Scientist: The target is a bacterial DUF1579 domain-containing protein, with the sequence MDTPKPSAGHLLLEKLSGSWEGEETMHPSQWDPKGGVAVGRNKHRVSLGGFALLSDYEQERDGTITFTGHGVYTYDPNEDHYTLHWFDCMGSPPEVFVGGFEGDVLTLAHDGPGMHARMTYDLSTPGIMKGMMEMSPDGAEWKVLFEAVYKRT

The starting minibinder is MKRKRFEEFLEMLRRMRREARENGADTLGASSLFYFYQAFQDGGIFDDDGITEEDVDEFLDDEDFSEFFSPEQRERMKRHFKRLFEEN

Here is the predicted structure of the unmutated complex.
């Protein structure tokens, strides 16, 4: 019996691999009246024989770690979609985001009652990962809440 | 008006919680909680006079939110938010 091998879709996750660091910007909103800035760090590594990408995230403000998270990216070749299971330092139940690549841009969405969240990672420029998180109460009108520019370190 | 930004922020969160309950779900999941914490960490809601650590504690222990947060989650939120008062 042959050992399972990663599909082309699994290999595409390698675009996210490596260590990334950069500035994160919170846009002003009713949630955050001035917005803010922080430094974000993402450590992404391929694991589980190529079937998953593991993410360790930390956010820093003025020398203090203010938030941490962990994510597991996977790919389902039968459904042809990507999934992110996300865990945080507040002990929240994991949130699940689902989506895919369009070119070098990965979009992952979570649809909860009364709240839709969407994360975008643009890897079209070598060595740079541009992140964006959007929110929508109805799934149609989206507001950008968070933007980041990470560089591979 | 004293504490206007802080109280507007709290009212917005209470509205979101009420809407979630009316739809049979908890919209204060990880994504919503992330943005809630970013607002506190960014600190704009503290520009008004008179905001104290006790105000944050009273909010986090409010009955409107206790059904959506475990005691452990509330303690982590308190620790994260109290750092803002030590730095500001």
């Amino acid at each position: 019996m042959d050992t399972p091998k990663p599909s082309a879709g699994h290999l595409l996750l390698e675009k996210l691999s490596g260590s990334w660091e950069g500035e994160e910007t919170m846009h002003p909103s009713q949630w955050d009246p001035k917005g803010g800035v922080a430094v974000g760090r993402n450590k992404h590594r391929v694991s589980l024989g190529g079937f998953a990408l593991l993410s360790d995230y930390e956010q820093e403000r003025d020398g203090t770690i203010t938030f941490t998270g962990h994510g597991v990216y996977t790919y389902d070749p039968n459904e042809d979609h990507y999934t992110l299971h996300w865990f945080d330092c507040m002990g929240s139940p994991p949130e699940v985001f689902v989506g895919g690549f369009e070119g070098d841009v990965l979009t992952l969405a979570h649809d909860g009652p009364g709240m839709h969240a969407r994360m975008t990672y643009d890897l079209s420029t070598p060595g740079i990962m541009k992140g964006m998180m959007e929110m929508s109460p109805d799934g149609a009108e989206w507001k950008v809440l968070f933007e980041a520019v990470y560089k591979r370190t | 008006m004293k504490r206007k930004r802080f109280e507007e922020f709290l009212e917005m969160l209470r509205r979101m919680r009420r809407e979630a309950r009316e739809n049979g779900a908890d919209t204060l999941g990880a994504s919503s909680l992330f943005y809630f914490y970013q607002a506190f960490q960014d600190g704009g809601i503290f520009d008004d006079d008179g905001i104290t650590e006790e105000d944050v504690d009273e909010f986090l222990d409010d009955e409107d939110f206790s059904e959506f947060f475990s005691p452990e989650q509330r303690e982590r939120m308190k620790r994260h938010f109290k750092r803002l008062f030590e730095e500001n």

Every structure and binding outcome here is a computational prediction, and none comes from an assay.

What does the first round, Glu19Asn + Ala39His + Asp42Ser + Arg76Phe, do to the binder?

Colleague: It is predicted to bind better, and becomes the parent. Binder Asp42, in a loop, pairs with target Arg61 but sits near the like-charged Asp32. Ser42 hydrogen-bonds to that aspartate instead, plausibly relieving repulsion. On helix 2, His39 meets target Trp31, where alanine met Asp32. Binder Phe76 keeps contact with target Met90 but loses a backbone hydrogen bond, and Asn19 only grazes the target. No substitution can take individual credit.

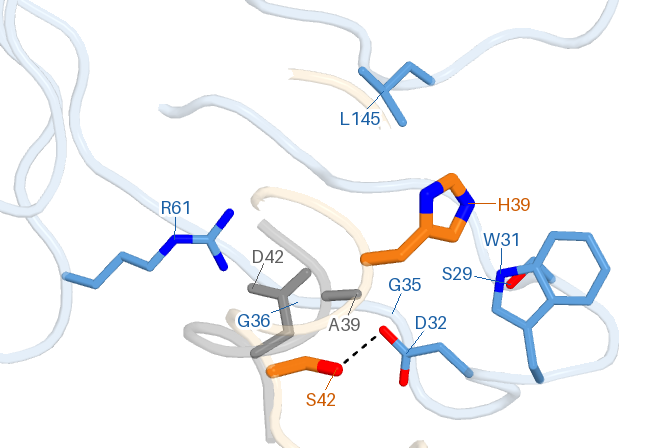
Asp42Ser and Ala39His near target Trp31, Asp32 and Arg61, with old side chains gray, new ones orange and target residues blue. The close-ups each come from a single predicted structure, whose polar contacts are dashed; a bond that most other predictions lack is treated as absent in the text.

Scientist: What about Arg5Trp + Ala30Tyr + His39Val + Gln41Ser?

Colleague: Predicted affinity falls sharply, so the parent stays. No reliable complex emerges, which leaves only the old contacts to reason from. Binder Ala30, on helix 2, lies against target Glu95 and bonds to it through its backbone, so tyrosine may not fit. The parent also touches target Trp31 through Arg5 and His39, and Thr66 through Gln41.

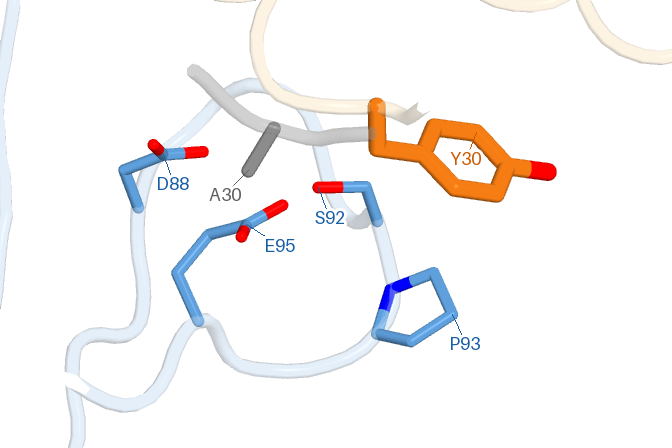
Ala30Tyr beside target Asp88, Pro93 and Glu95.

Scientist: And Asn19Ala + Ala25Ser + His39Ala + Phe76Arg?

Colleague: This is predicted to bind much worse, with no dependable placement. Binder positions 39 and 76 revert to their starting residues, giving up the rings that meet target Trp31 and Met90. Ala25, in a loop against target Pro113, also becomes polar. Lost nonpolar contact could explain it.

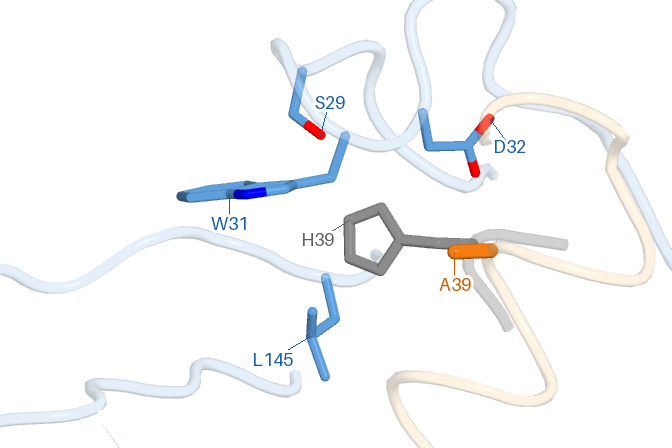
His39Ala near target Ser29, Trp31 and Asp32.

Scientist: How does Ala30Leu + Ser32Glu + Leu33Gln + Gln38Leu fare, all on helix 2?

Colleague: The predicted effect is strongly negative, and the binding mode is unresolved. Binder Gln38 hydrogen-bonds to target Gln59 and Arg61, which a leucine side chain cannot do. Leu33Gln makes the opposite exchange, putting a polar group where leucine touches target Met90. Either mismatch might matter.

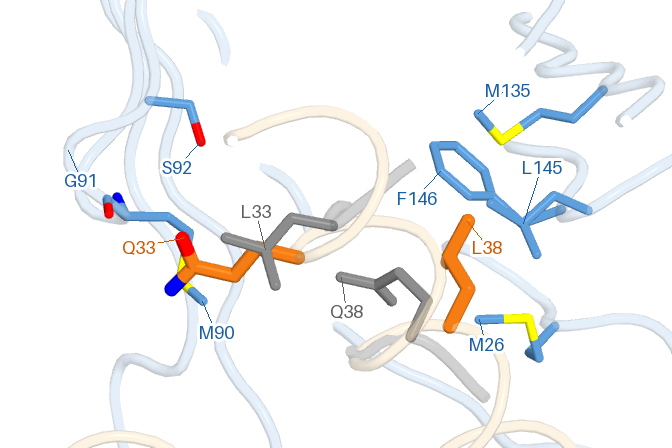
Gln38Leu and Leu33Gln, overlaid on the parent's pose, near target Met26, Met90 and Leu145.

Scientist: Take Leu33Ala + Tyr37Phe + Ile45Tyr + Phe76Val.

Colleague: Predicted binding is far weaker, and the pose is uncertain. Binder Tyr37, on helix 2, bonds to the backbone of target Thr66, and phenylalanine lacks its hydroxyl. Shrinking binder Leu33 and Phe76 probably uncovers target Met90. Binder Ile45 bonds to target Trp31 through its backbone, so that substitution is harder to interpret.

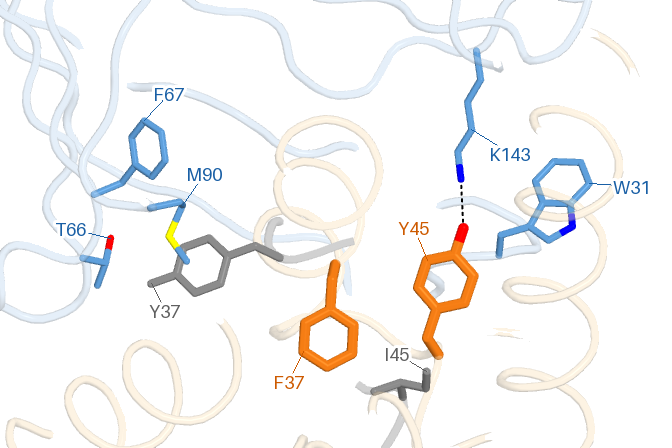
Tyr37Phe and Ile45Tyr near target Trp31, Thr66 and Phe67.

Scientist: What happens with Met16Glu + Ala30Arg + Ser31His + Tyr35Met?

Colleague: Predicted affinity drops steeply, without a credible complex. Binder Ala30 and Ser31 both hydrogen-bond to target Glu95. Arginine might seem a natural partner for it, but larger residues could disrupt that close approach. Met16Glu, on helix 1, also introduces charge beside nonpolar target Met115 and Pro137.

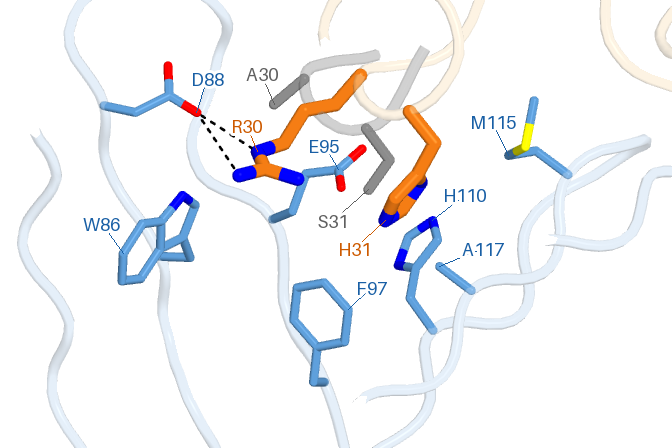
Ser31His and Ala30Arg near target Glu95, Phe97 and His110.

Scientist: And Ser31His + Ser32Gln + Ser42Asp?

Colleague: It is predicted to bind far worse, and cannot be placed reliably. Histidine replaces the small binder serine bonded to target Glu95, while Asp42 restores a negative charge near target Asp32. Both are suspects. Binder Ser32 has little contact to lose.

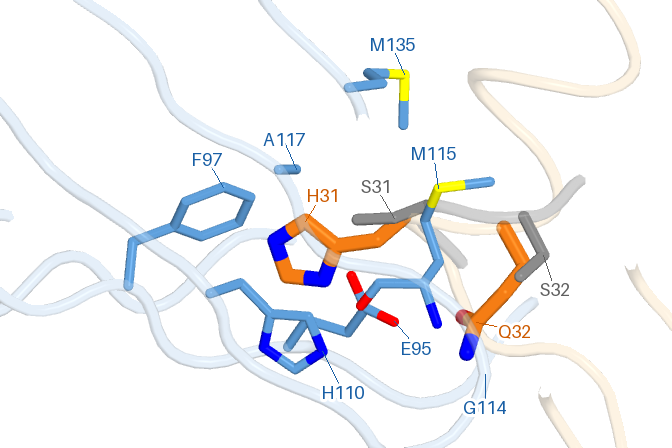
Ser31His and Ser32Gln, superimposed on the parent's pose, near target Glu95, Gly114 and Met115.

Scientist: What of Glu8Asp + Phe9Gln + Tyr35Phe + Gln41Ile?

Colleague: The predicted effect is large and negative, with no trustworthy pose. Binder Tyr35, on helix 2, nestles among target Trp31, Met115 and Met135, and here loses its hydroxyl. Binder Phe9 also touches that tryptophan, and Gln41 bonds to target Thr66. These contacts don't identify the cause.

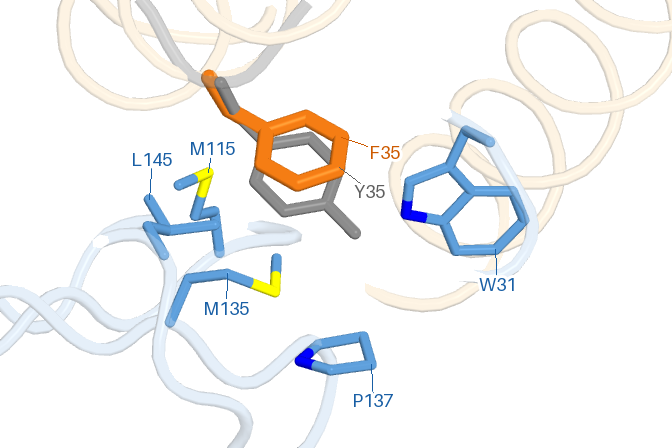
Tyr35Phe among target Trp31, Met115 and Met135.

Scientist: How about Arg5Tyr + Phe9Trp + Ala20His + Phe34Trp?

Colleague: Predicted affinity falls a long way, and no clear arrangement emerges. Binder Phe34, on helix 2, already reaches target Phe67, Leu145 and Phe146. Tryptophan may fit that hydrophobic patch less well, and histidine may crowd target Pro113, which binder Ala20 touches.

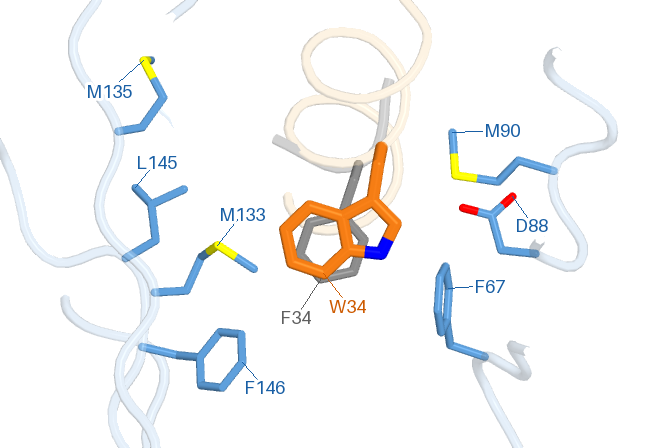
Phe34Trp near target Phe67, Leu145 and Phe146.

Scientist: And Arg5Tyr + Tyr35Met + Gly44His?

Colleague: This is predicted to bind much worse, with its position left in doubt. Flexible methionine may poorly replace the binder's Tyr35 ring among the target's methionines. Binder Gly44, on helix 3, skims target Trp31 and Asp32, where a new side chain could intrude.

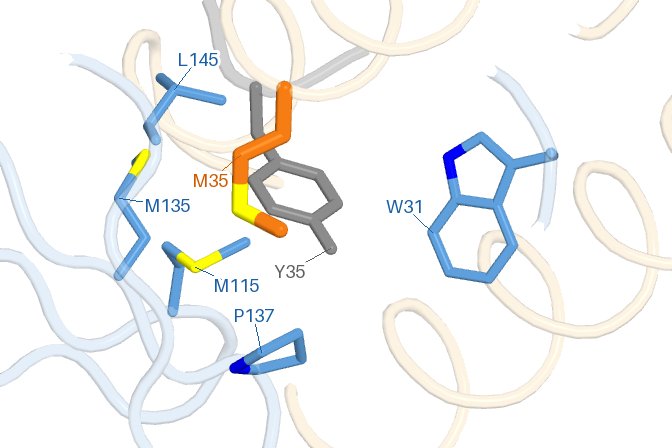
Tyr35Met, laid over the parent's pose, near target Trp31, Met115 and Met135.

Scientist: What does Ala20Ile + Ile45Thr + Asp47Arg do?

Colleague: Predicted binding weakens greatly, and no convincing complex forms. Binder Asp47, on helix 3, has a salt bridge with target Lys34, so arginine would turn attraction into repulsion. Branched isoleucine may also fit against target Pro113 less neatly than alanine.

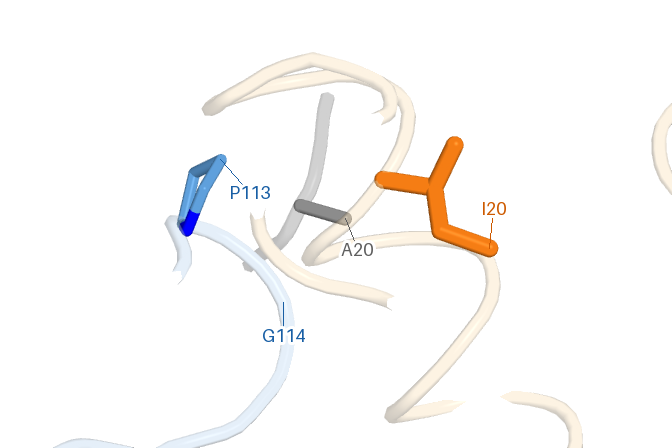
Ala20Ile, overlaid on the parent's pose, beside target Pro113 and Gly114.

Scientist: What about Met12Leu + Gln41Ile + Glu72Asn + His80Ile?

Colleague: Predicted affinity rises sharply, making this the parent. Binder Ile41 gives up glutamine's hydrogen bond but stays against target Arg61 and Thr66. On helix 6, Ile80 now reaches that threonine, and unchanged Leu84 joins in at target Arg61, Thr64 and Thr66. Threonine's methyl group and arginine's long stem offer nonpolar surface, which this cluster plausibly buries. Binder Leu12 keeps target Trp31 and adds Pro137, while Asn72 has no lasting contact. Gln41Ile also appeared in round eight, so that loss didn't rule it out.

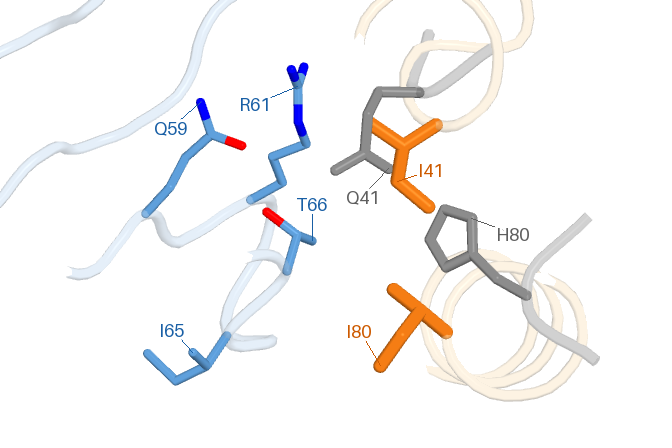
Gln41Ile and His80Ile near target Arg61 and Thr66.

Scientist: How does Gly29Ser + Ser32Ala + Tyr37Gln compare?

Colleague: The predicted effect is strongly negative, so the round twelve parent stays. Binder Gln37 retains the bond to target Thr66's backbone but loses the ring's packing with Thr66 and Phe67, suggesting the bond alone isn't enough. Binder Gln38 also loses its bond to target Arg61. Ala32 gains contact with target Met115, while Ser29 merely brushes the surface.

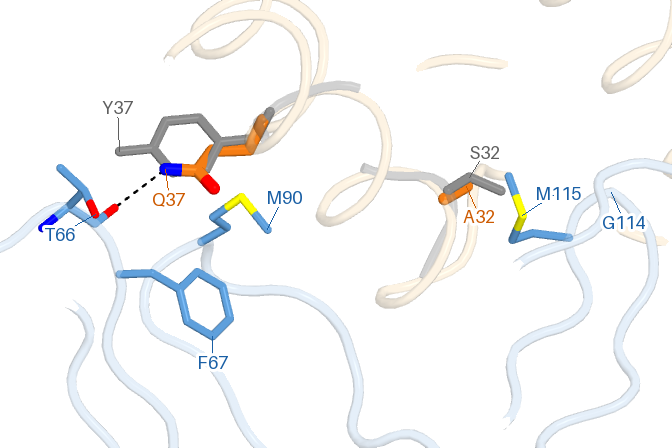
Tyr37Gln and Ser32Ala near target Thr66, Phe67 and Met115.

Scientist: And Glu8Ile + Ala20Ile + Phe34Trp + Tyr35Val?

Colleague: It is predicted to bind far worse. Binder Val35 no longer reaches target Trp31 or Met115, and Trp34 trades target Leu145 for Met133. On helix 1, Ile8 gains target Trp31, but Ile20 scarcely meets Pro113, and binder Leu12 and Met16 lose target Pro137. The hydrophobic fit appears to loosen.

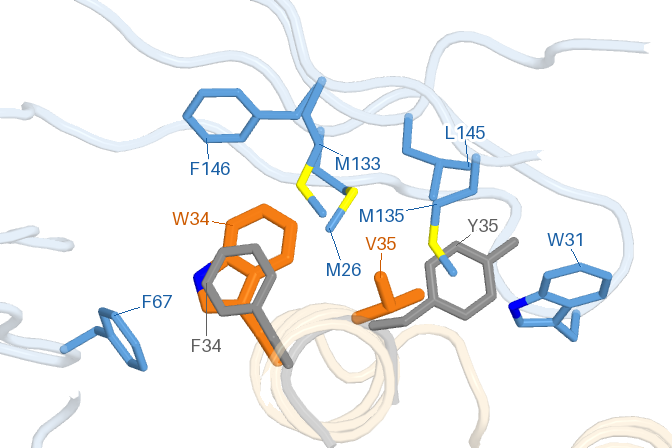
Phe34Trp and Tyr35Val near target Trp31, Phe67, Met133 and Leu145.

Scientist: What comes of Glu8Leu + Phe9Gln + Thr27Lys?

Colleague: Predicted affinity rises, and this becomes the parent. On helix 1, Gln9 replaces phenylalanine's packing against target Trp31 with a hydrogen bond to its backbone. Unchanged binder Arg5 leaves target Trp31 and Pro33 for a salt bridge with Asp32, and binder Asn19 and Ser42 gain bonds to the target backbone. This polar network may explain the gain, though Leu8, which remains peripheral, and Lys27, without steady contact, could contribute indirectly.

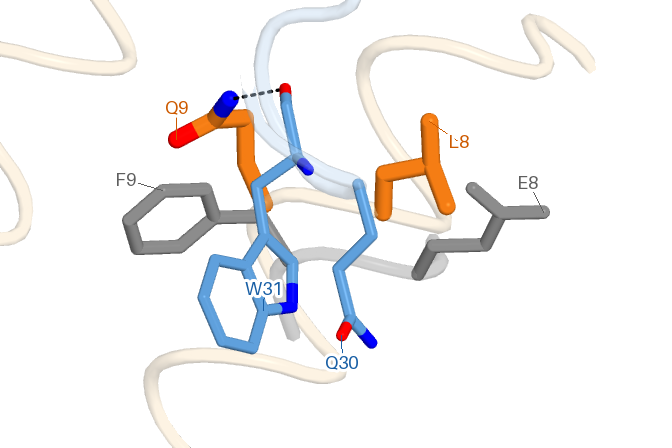
Glu8Leu and Phe9Gln near target Gln30 and Trp31, with the old binder laid onto the new pose.

Scientist: How about Leu8Glu + Leu12Glu + Tyr35Phe + Phe76Arg?

Colleague: The predicted effect is heavily negative, and the parent is retained. Binder Glu12 loses leucine's contact with target Trp31, although Glu8 now touches it. Phe35 loses target Met115 and Pro137, and Arg76 exchanges packing with Cys89 and Met90 for a backbone hydrogen bond. Binder Gln9 and Asn19 lose their bonds too. Charged residues seem poor replacements at these nonpolar contacts.

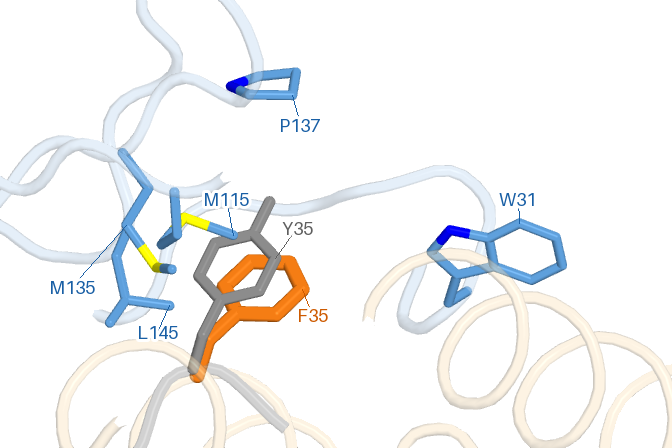
Tyr35Phe near target Met115, Met135, Pro137 and Leu145.

Scientist: And Asn19Asp + Phe34Gly + Ser42Tyr + Glu87Ser?

Colleague: It is predicted to bind much worse and is set aside. Binder Gly34 abandons target Phe67, Met135, Leu145 and Phe146, and glycine can destabilize a helix. Tyr42 spreads across the target, bonding to Glu24 and Gln59, but loses serine's bond to Asp32. Binder Asp19 shifts its bond from target Pro137 to Gly114, and Ser87 stays marginal. The added contacts apparently cannot offset the losses.

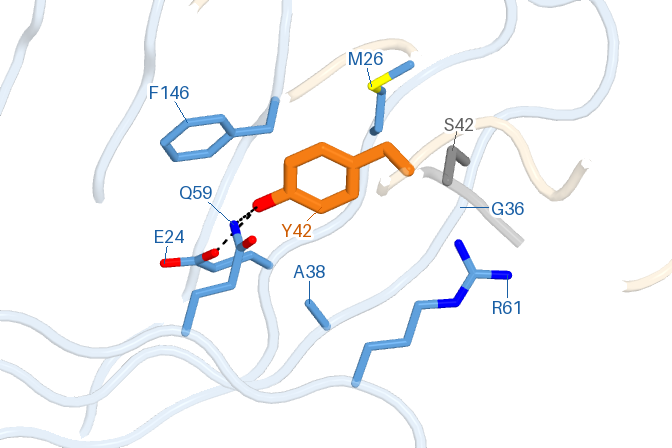
Ser42Tyr near target Glu24, Met26, Gln59 and Phe146.

Scientist: Which design is best overall?

Colleague: The round fifteen design, which carries the substitutions from rounds one, twelve and fifteen. It is predicted to bind far better than the start, with a confidently modelled interface. Its sequence is MKRKRFELQLELLRRMRRNARENGADKLGASSLFYFYQHFISGGIFDDDGITEEDVDEFLDDEDFSEFFSPNQREFMKRIFKRLFEEN

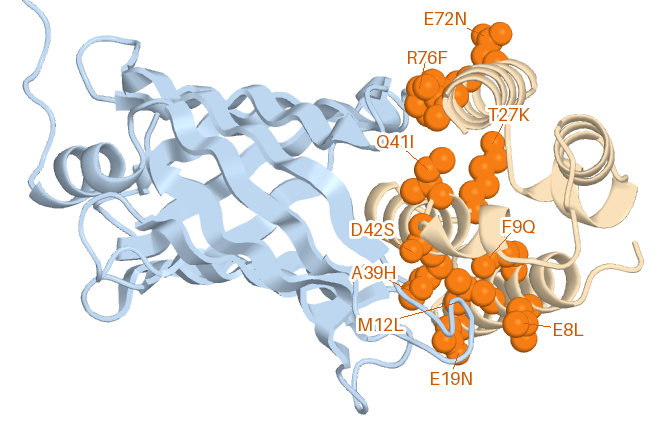
The final complex, with the target pale blue, the binder pale orange and side chains that differ from the start as orange spheres.

Scientist: So what does this target want from a binder?

Colleague: Substitutions always came in groups, so these preferences are inferences. The predictions favor an aromatic core on helix 2: binder Phe34 against target Phe67, Leu145 and Phe146, Tyr35 against Met115 and Met135, and Tyr37 offering both a ring and a hydrogen bond at Thr66. They favor small residues at binder positions 30 and 31 beside target Glu95, and at 20 beside Pro113. Nonpolar side chains suit binder 41, 80 and 84 around target Thr66, 76 at Met90, and 12 at Trp31.

Around that core, they favor matched polar partners: binder Arg5 and Ser42 for target Asp32, Gln9 for the Trp31 backbone, Gln38 for Gln59, His39 for Ser29, and Asp47 for Lys34. They disfavor like charges facing each other, charges at nonpolar contacts, bulk near target Glu95, and replacing the three central aromatics, even with close relatives.